Target, bovine Ran guanine nucleotide release factor: MEPTRDNPLFGGAFSATLPPGAIDVSDLRPVPDHQEVFCHRVTDQSLIVELLELQAHVQGEEAARYHFEDVGGVQEARAVQVETVQPLVLEKLALRGCCQEAWILSGQQQVAKENQQVAKYVTLHQALLRLPQYQTDLLLTFNQPPPENRSSLGPENLSIPPWSLGDFEQLVTSLTLHDPNIFGPE

Starting design, an 87-residue minibinder: MELEIRFKANGETVVVEIDKDNLNPKDLRKTLIEGLGDESYSKDPAGQFIIDSAIRVIRRLAKKLDESGDEVETKVLKGAVEIRRER

The site on the target includes a loop from Arg29 to His34, strands bearing Val37, Ile48 and Glu50, and a helix bearing Asp70 and Val74. All structures and outcomes here are computed, and none has been confirmed by experiment. Each trial makes substitutions in the parent, the best binder design so far.

## Trial 1

Binder Tyr41 touches target Arg29 and hydrogen-bonds to the target's Pro30 backbone. Binder Ser53 hydrogen-bonds to target Glu50, and binder Val57 rests against target His34. Would Y41V/S53Q/V57S be a predicted gain or loss for binding?

Result: A large loss. The new valine, glutamine and serine contact target Pro30, Glu50 and His34 respectively, but the hydrogen bonds to the first two disappear. That may explain the drop, though no substitution can be singled out.

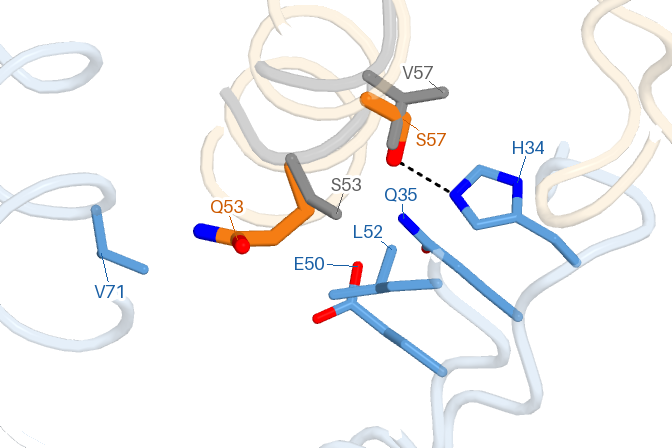
S53Q/V57S near target His34, Glu50 and Val71, with old side chains gray, new ones orange and target residues blue. Throughout, dashed lines are the polar contacts of just the one model drawn; only those that persist from model to model count as bonds in the text.

## Trial 2

Binder Phe49 lies against target Ile48 and Thr141, while binder Asp52 touches target Val74 and hydrogen-bonds to target Gln75. Is F49L/D52N predicted to strengthen or weaken binding?

Result: Predicted to strengthen it, and both substitutions are carried forward. The leucine meets target Ser46 and Ile48, and the asparagine keeps target Val74. A less bulky side chain may seat the binder's helix better on the target's strands, but this trial cannot divide the credit.

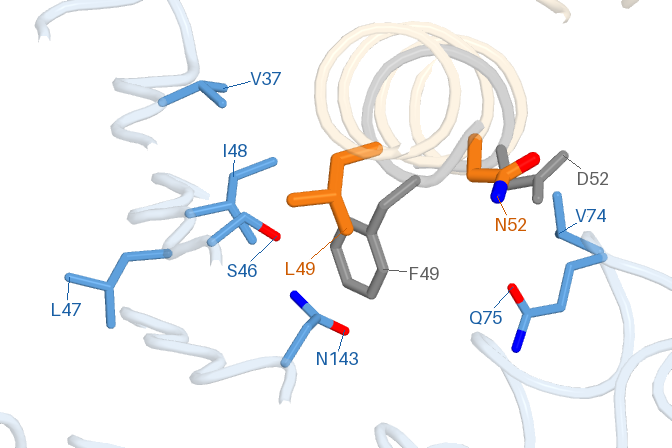
F49L/D52N near target Ser46, Ile48, Val74 and Gln75.

## Trial 3

Binder Leu49 touches target Ser46 and Ile48, and binder Asn52 touches target Val74. Is L49M/N52D expected to outperform the parent?

Result: No, it is on par, so the parent stays. The methionine adds target Leu47, and the aspartate regains target Gln75. Since this variant differs from the start only at position 49, removing phenylalanine probably drove the earlier gain.

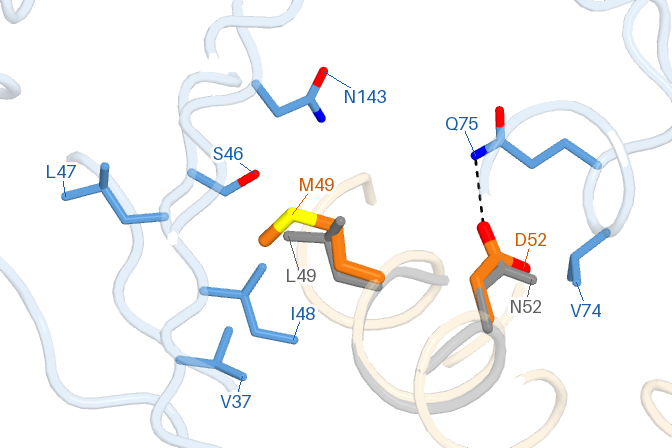
L49M/N52D near target Leu47, Ile48 and Gln75.

## Trial 4

Binder Pro45 only grazes target Asp44. In which direction does P45S push predicted binding?

Result: Nowhere, and proline stays. The serine hydrogen-bonds to target Asp44 and Ser46, but such bonds may merely replace those made with water.

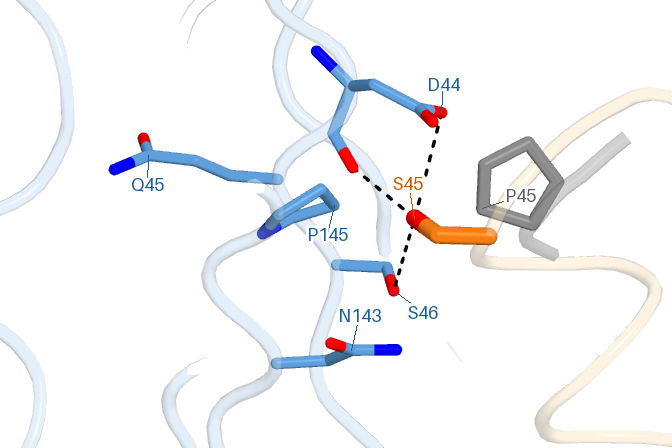
P45S beside target Asp44 and Ser46.

## Trial 5

Binder Leu49 contacts target Ser46 and Ile48. Binder Arg60 touches target Gln55 and forms a salt bridge with target Asp70. Val76, in a binder loop, lies against target Leu51, Leu52, Glu53 and Thr136. Is L49M/R60K/V76P modelled as affinity-enhancing, affinity-reducing or affinity-neutral?

Result: Affinity-enhancing in the prediction, so all three enter the parent. The methionine adds target Leu47 and Asn143, the lysine keeps the salt bridge and hydrogen-bonds to target Tyr66, and the proline makes only glancing contact. A better fit along the helix is plausible, but no single contribution is isolated.

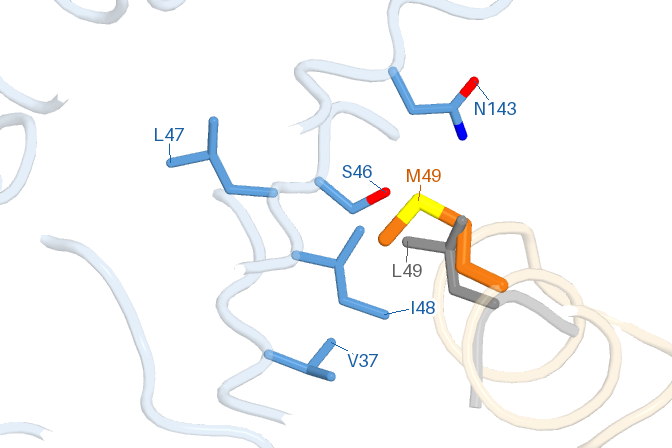
L49M among target Ser46, Leu47, Ile48 and Asn143.

## Trial 6

Binder Asp27 has no consistent partner on the target, and binder Lys75 touches target Glu53. Would D27S/K75P be a predicted gain or loss?

Result: Neither, and the parent stays. The serine remains free and the proline still touches target Glu53, suggesting that neither charge is needed.

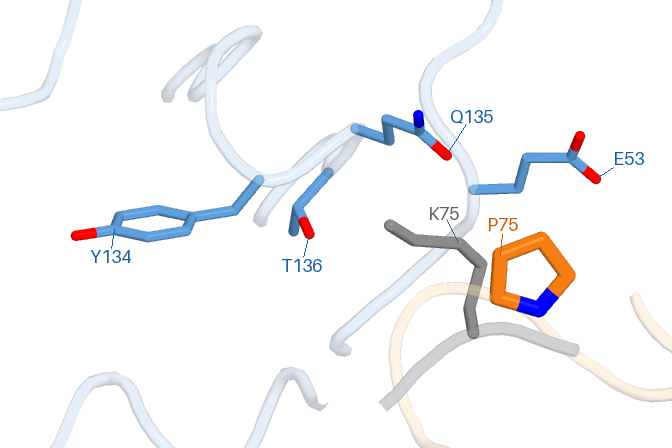
K75P beside target Glu53.

## Trial 7

Binder Lys60 engages target Gln55, Tyr66 and Asp70. Is K60Y predicted to strengthen or weaken binding?

Result: Neither; predicted binding is about the same, and lysine stays. The tyrosine keeps only target Gln55, so the lysine's salt bridge and hydrogen bond appear dispensable.

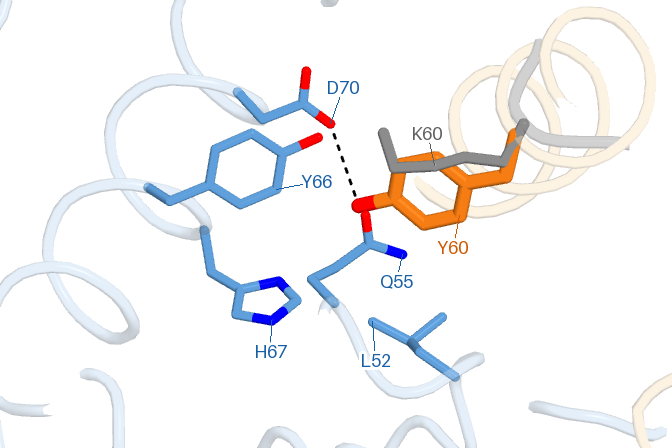
K60Y near target Gln55, Tyr66 and Asp70.

## Trial 8

Binder Ile5 touches target Pro32, binder Tyr41 holds target Arg29 and Pro30, and binder Ala80 skims target Pro32 to His34. Is I5W/Y41D/A80T expected to outperform the parent?

Result: No, it underperforms and is dropped. The tryptophan adds target His34 and the threonine hydrogen-bonds to target Asp33, but the aspartate makes no lasting contact. Losing binder Tyr41 is a suspect shared with Trial 1, though neither trial isolates it.

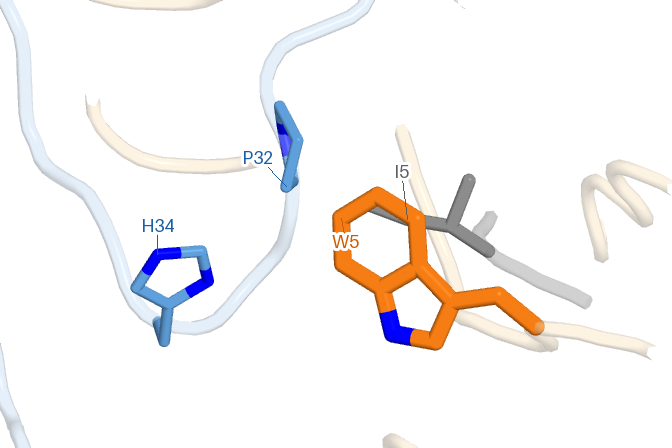
I5W beside target Pro32 and His34.

## Trial 9

In the current parent, binder Pro45 brushes target Asp44, Ser46, Asn143 and Pro145. Which way does P45S move predicted binding in this setting?

Result: It stays put, as does the parent. The serine again hydrogen-bonds to target Asp44 and Ser46, perhaps just repaying the cost of shedding water.

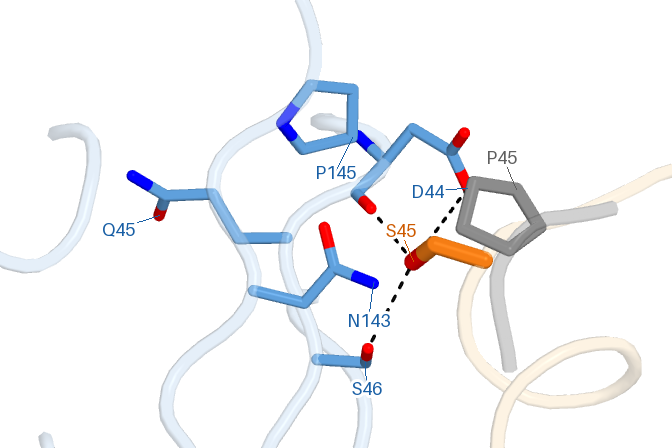
P45S near target Asp44, Ser46, Asn143 and Pro145.

## Trial 10

Binder Pro45 still has those light contacts, and threonine offers a hydroxyl plus a methyl group. Does P45T enhance, reduce or preserve computed affinity?

Result: Computed affinity is preserved, and proline stays. The threonine hydrogen-bonds to target Asp44 and rests against target Ser46 and Asn143. This position seems to tolerate small polar residues without rewarding them.

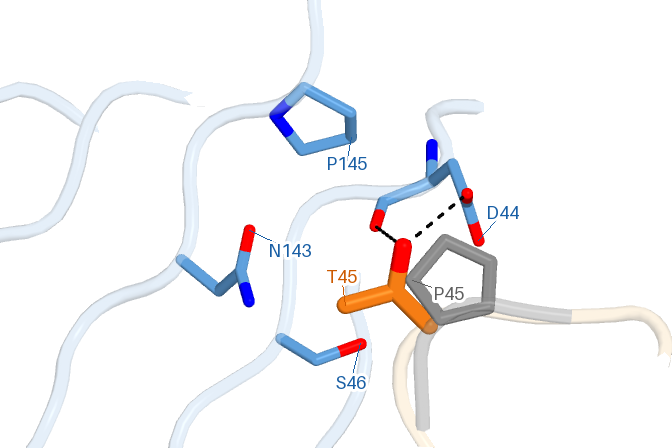
P45T near target Asp44, Ser46 and Asn143.

## Trial 11

Binder Met49 lies across target Ser46, Leu47, Ile48 and Asn143. Would M49Q be a gain or a loss for predicted binding?

Result: Neither one, so methionine stays. The glutamine makes only faint contacts, which suggests that avoiding a bulky ring matters more here than close packing.

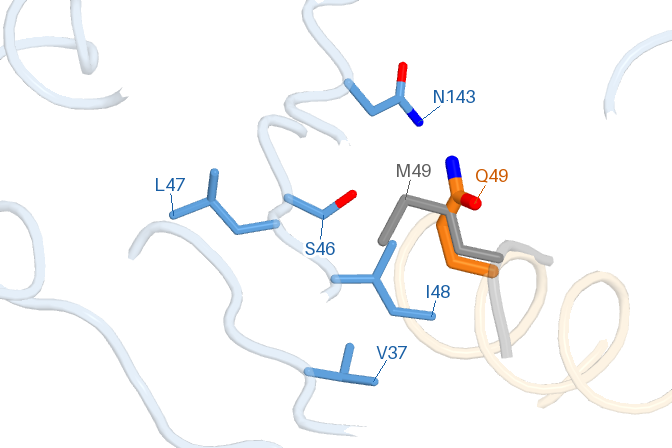
M49Q near target Ser46, Ile48 and Asn143.

## Trial 12

Gly47, in the binder's third helix, makes slight contact with target Arg29. Is G47Y predicted to strengthen or weaken binding?

Result: Predicted to weaken it, so glycine stays. The new tyrosine touches target Arg29 and hydrogen-bonds to the target's Pro30 backbone, while binder Tyr41 loses that same bond. The two rings probably compete for one spot.

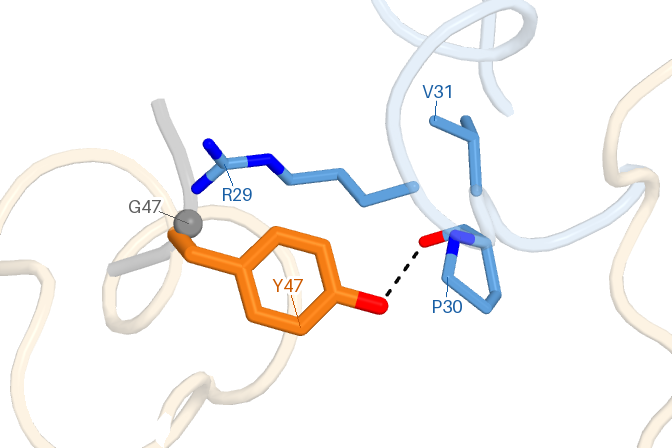
G47Y beside target Arg29, Pro30 and Val31.

## Trial 13

The binder's own Arg29, in its first helix, hydrogen-bonds to the backbone of target Val74. Is R29M expected to bind better than the parent?

Result: No, it is predicted to bind worse and is discarded. Methionine cannot donate that hydrogen bond and finds no stable contact, so an anchor is probably lost.

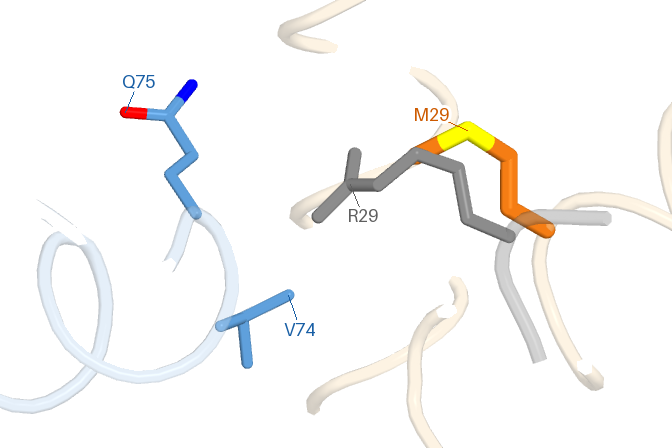
R29M near target Val74 and Gln75.

## Trial 14

Binder Ile5 touches target Pro32. Binder Ile50 nestles among target Arg29, Val31 and Val37, its backbone hydrogen-bonded to target Gln35. In which direction does I5Q/I50T push predicted binding?

Result: Downward, so both isoleucines stay. The glutamine keeps target Pro32, while the threonine trades the isoleucine's packing for more contact with target Gln35. A polar group in that greasy patch is the likelier cause, though the two changes are not separated.

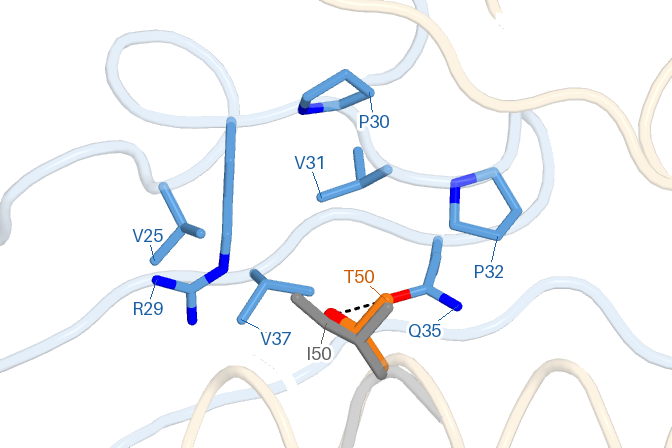
I50T among target Arg29, Val31, Gln35 and Val37.

## Trial 15

Binder Asn52 contacts target Val74 and Gln75, and binder Lys60 contacts target Gln55, Tyr66 and Asp70. Is N52D/K60R modelled as affinity-enhancing, affinity-reducing or affinity-neutral?

Result: Modelled as affinity-reducing, and not kept. The aspartate retains the same partners, while the arginine swaps target Tyr66 for target His67. As aspartate seemed harmless in Trial 3, arginine may fit less well. Losing target Tyr66 cannot be the whole explanation, because K60Y loses it without penalty.

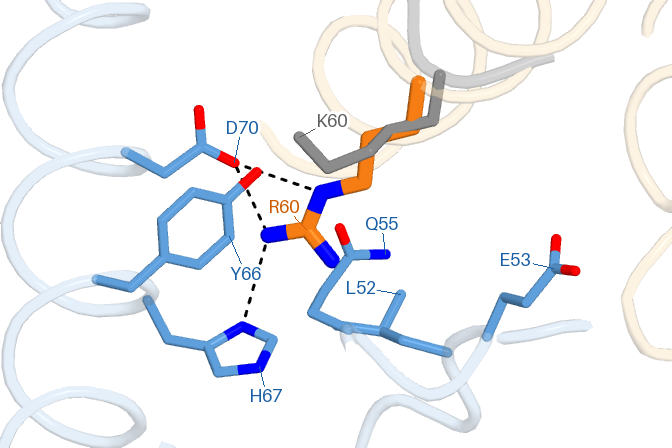
K60R near target Tyr66, His67 and Asp70.

## Trial 16

Asp21, in a binder loop, has no regular target contact, and binder Pro45 lightly brushes the patch around target Asp44. Would D21E/P45F be a predicted gain or loss?

Result: Probably a loss, and the parent stays. The glutamate remains free, while the phenylalanine reaches target Asp44, Lys113, Val122 and Pro145. These added contacts do not explain the outcome.

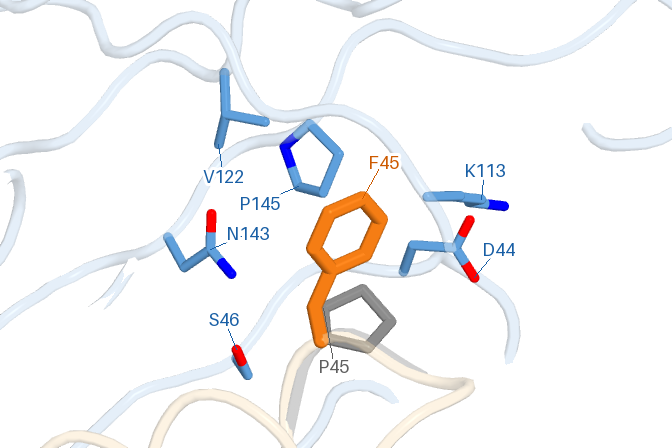
P45F among target Asp44, Lys113, Val122 and Pro145.

## Trial 17

Ala54, in the binder's third helix, just reaches target Pro32, His34 and Gln35. Is A54L predicted to strengthen or weaken binding?

Result: Predicted to strengthen it, and leucine is carried forward. It settles against target Pro32, probably filling space beside the nonpolar ring that alanine leaves open.

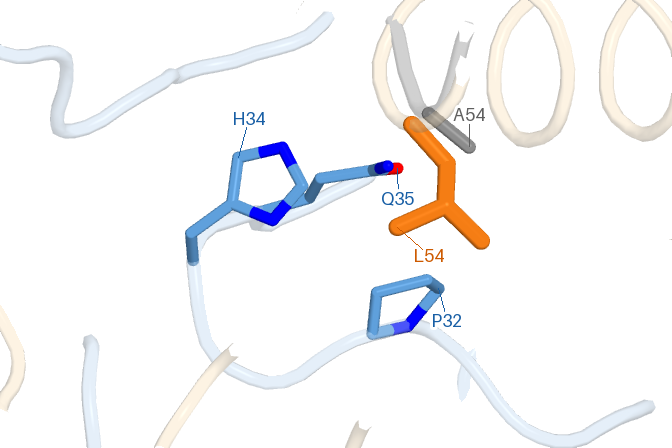
A54L beside target Pro32, His34 and Gln35.

## What the target favors

The best design carries F49M/D52N/A54L/R60K/V76P. It is predicted to bind far better than the start, with a confidently modelled interface.

Final sequence: MELEIRFKANGETVVVEIDKDNLNPKDLRKTLIEGLGDESYSKDPAGQMIINSLIRVIRKLAKKLDESGDEVETKPLKGAVEIRRER

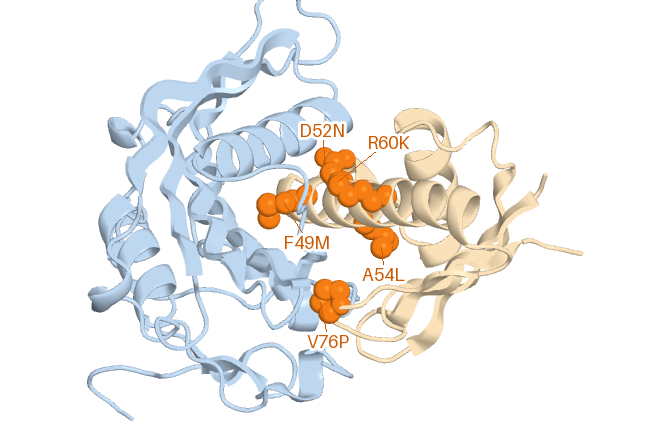
The final complex, with the target pale blue, the binder pale orange and side chains that differ from the start as orange spheres.

The predictions favor nonpolar cover for the target's Arg29 to Pro32 loop, supplied by binder Ile50 and Leu54, with Tyr41 adding a hydrogen bond. They also favor binder Arg29 as a hydrogen-bond donor to the target's Val74 backbone. In the final model, binder Lys8 and Asn10 pair with the target loop's backbone, binder Ser53 hydrogen-bonds to target Glu50, and salt bridges join binder Asp44 to target Arg29 and binder Arg56 to target Glu50 and Asp70, although none of these is tested alone.

On the binder, position 49 appears to prefer a nonaromatic side chain, position 60 accepts lysine or tyrosine, and position 45 accepts proline, serine or threonine. The predictions disfavor tyrosine in place of Gly47 and, less certainly, replacing Tyr41, a polar residue at 50, phenylalanine at 45, or the return of Asp52 with Arg60. Extra contacts alone do not reliably improve predicted binding, particularly when they displace existing ones.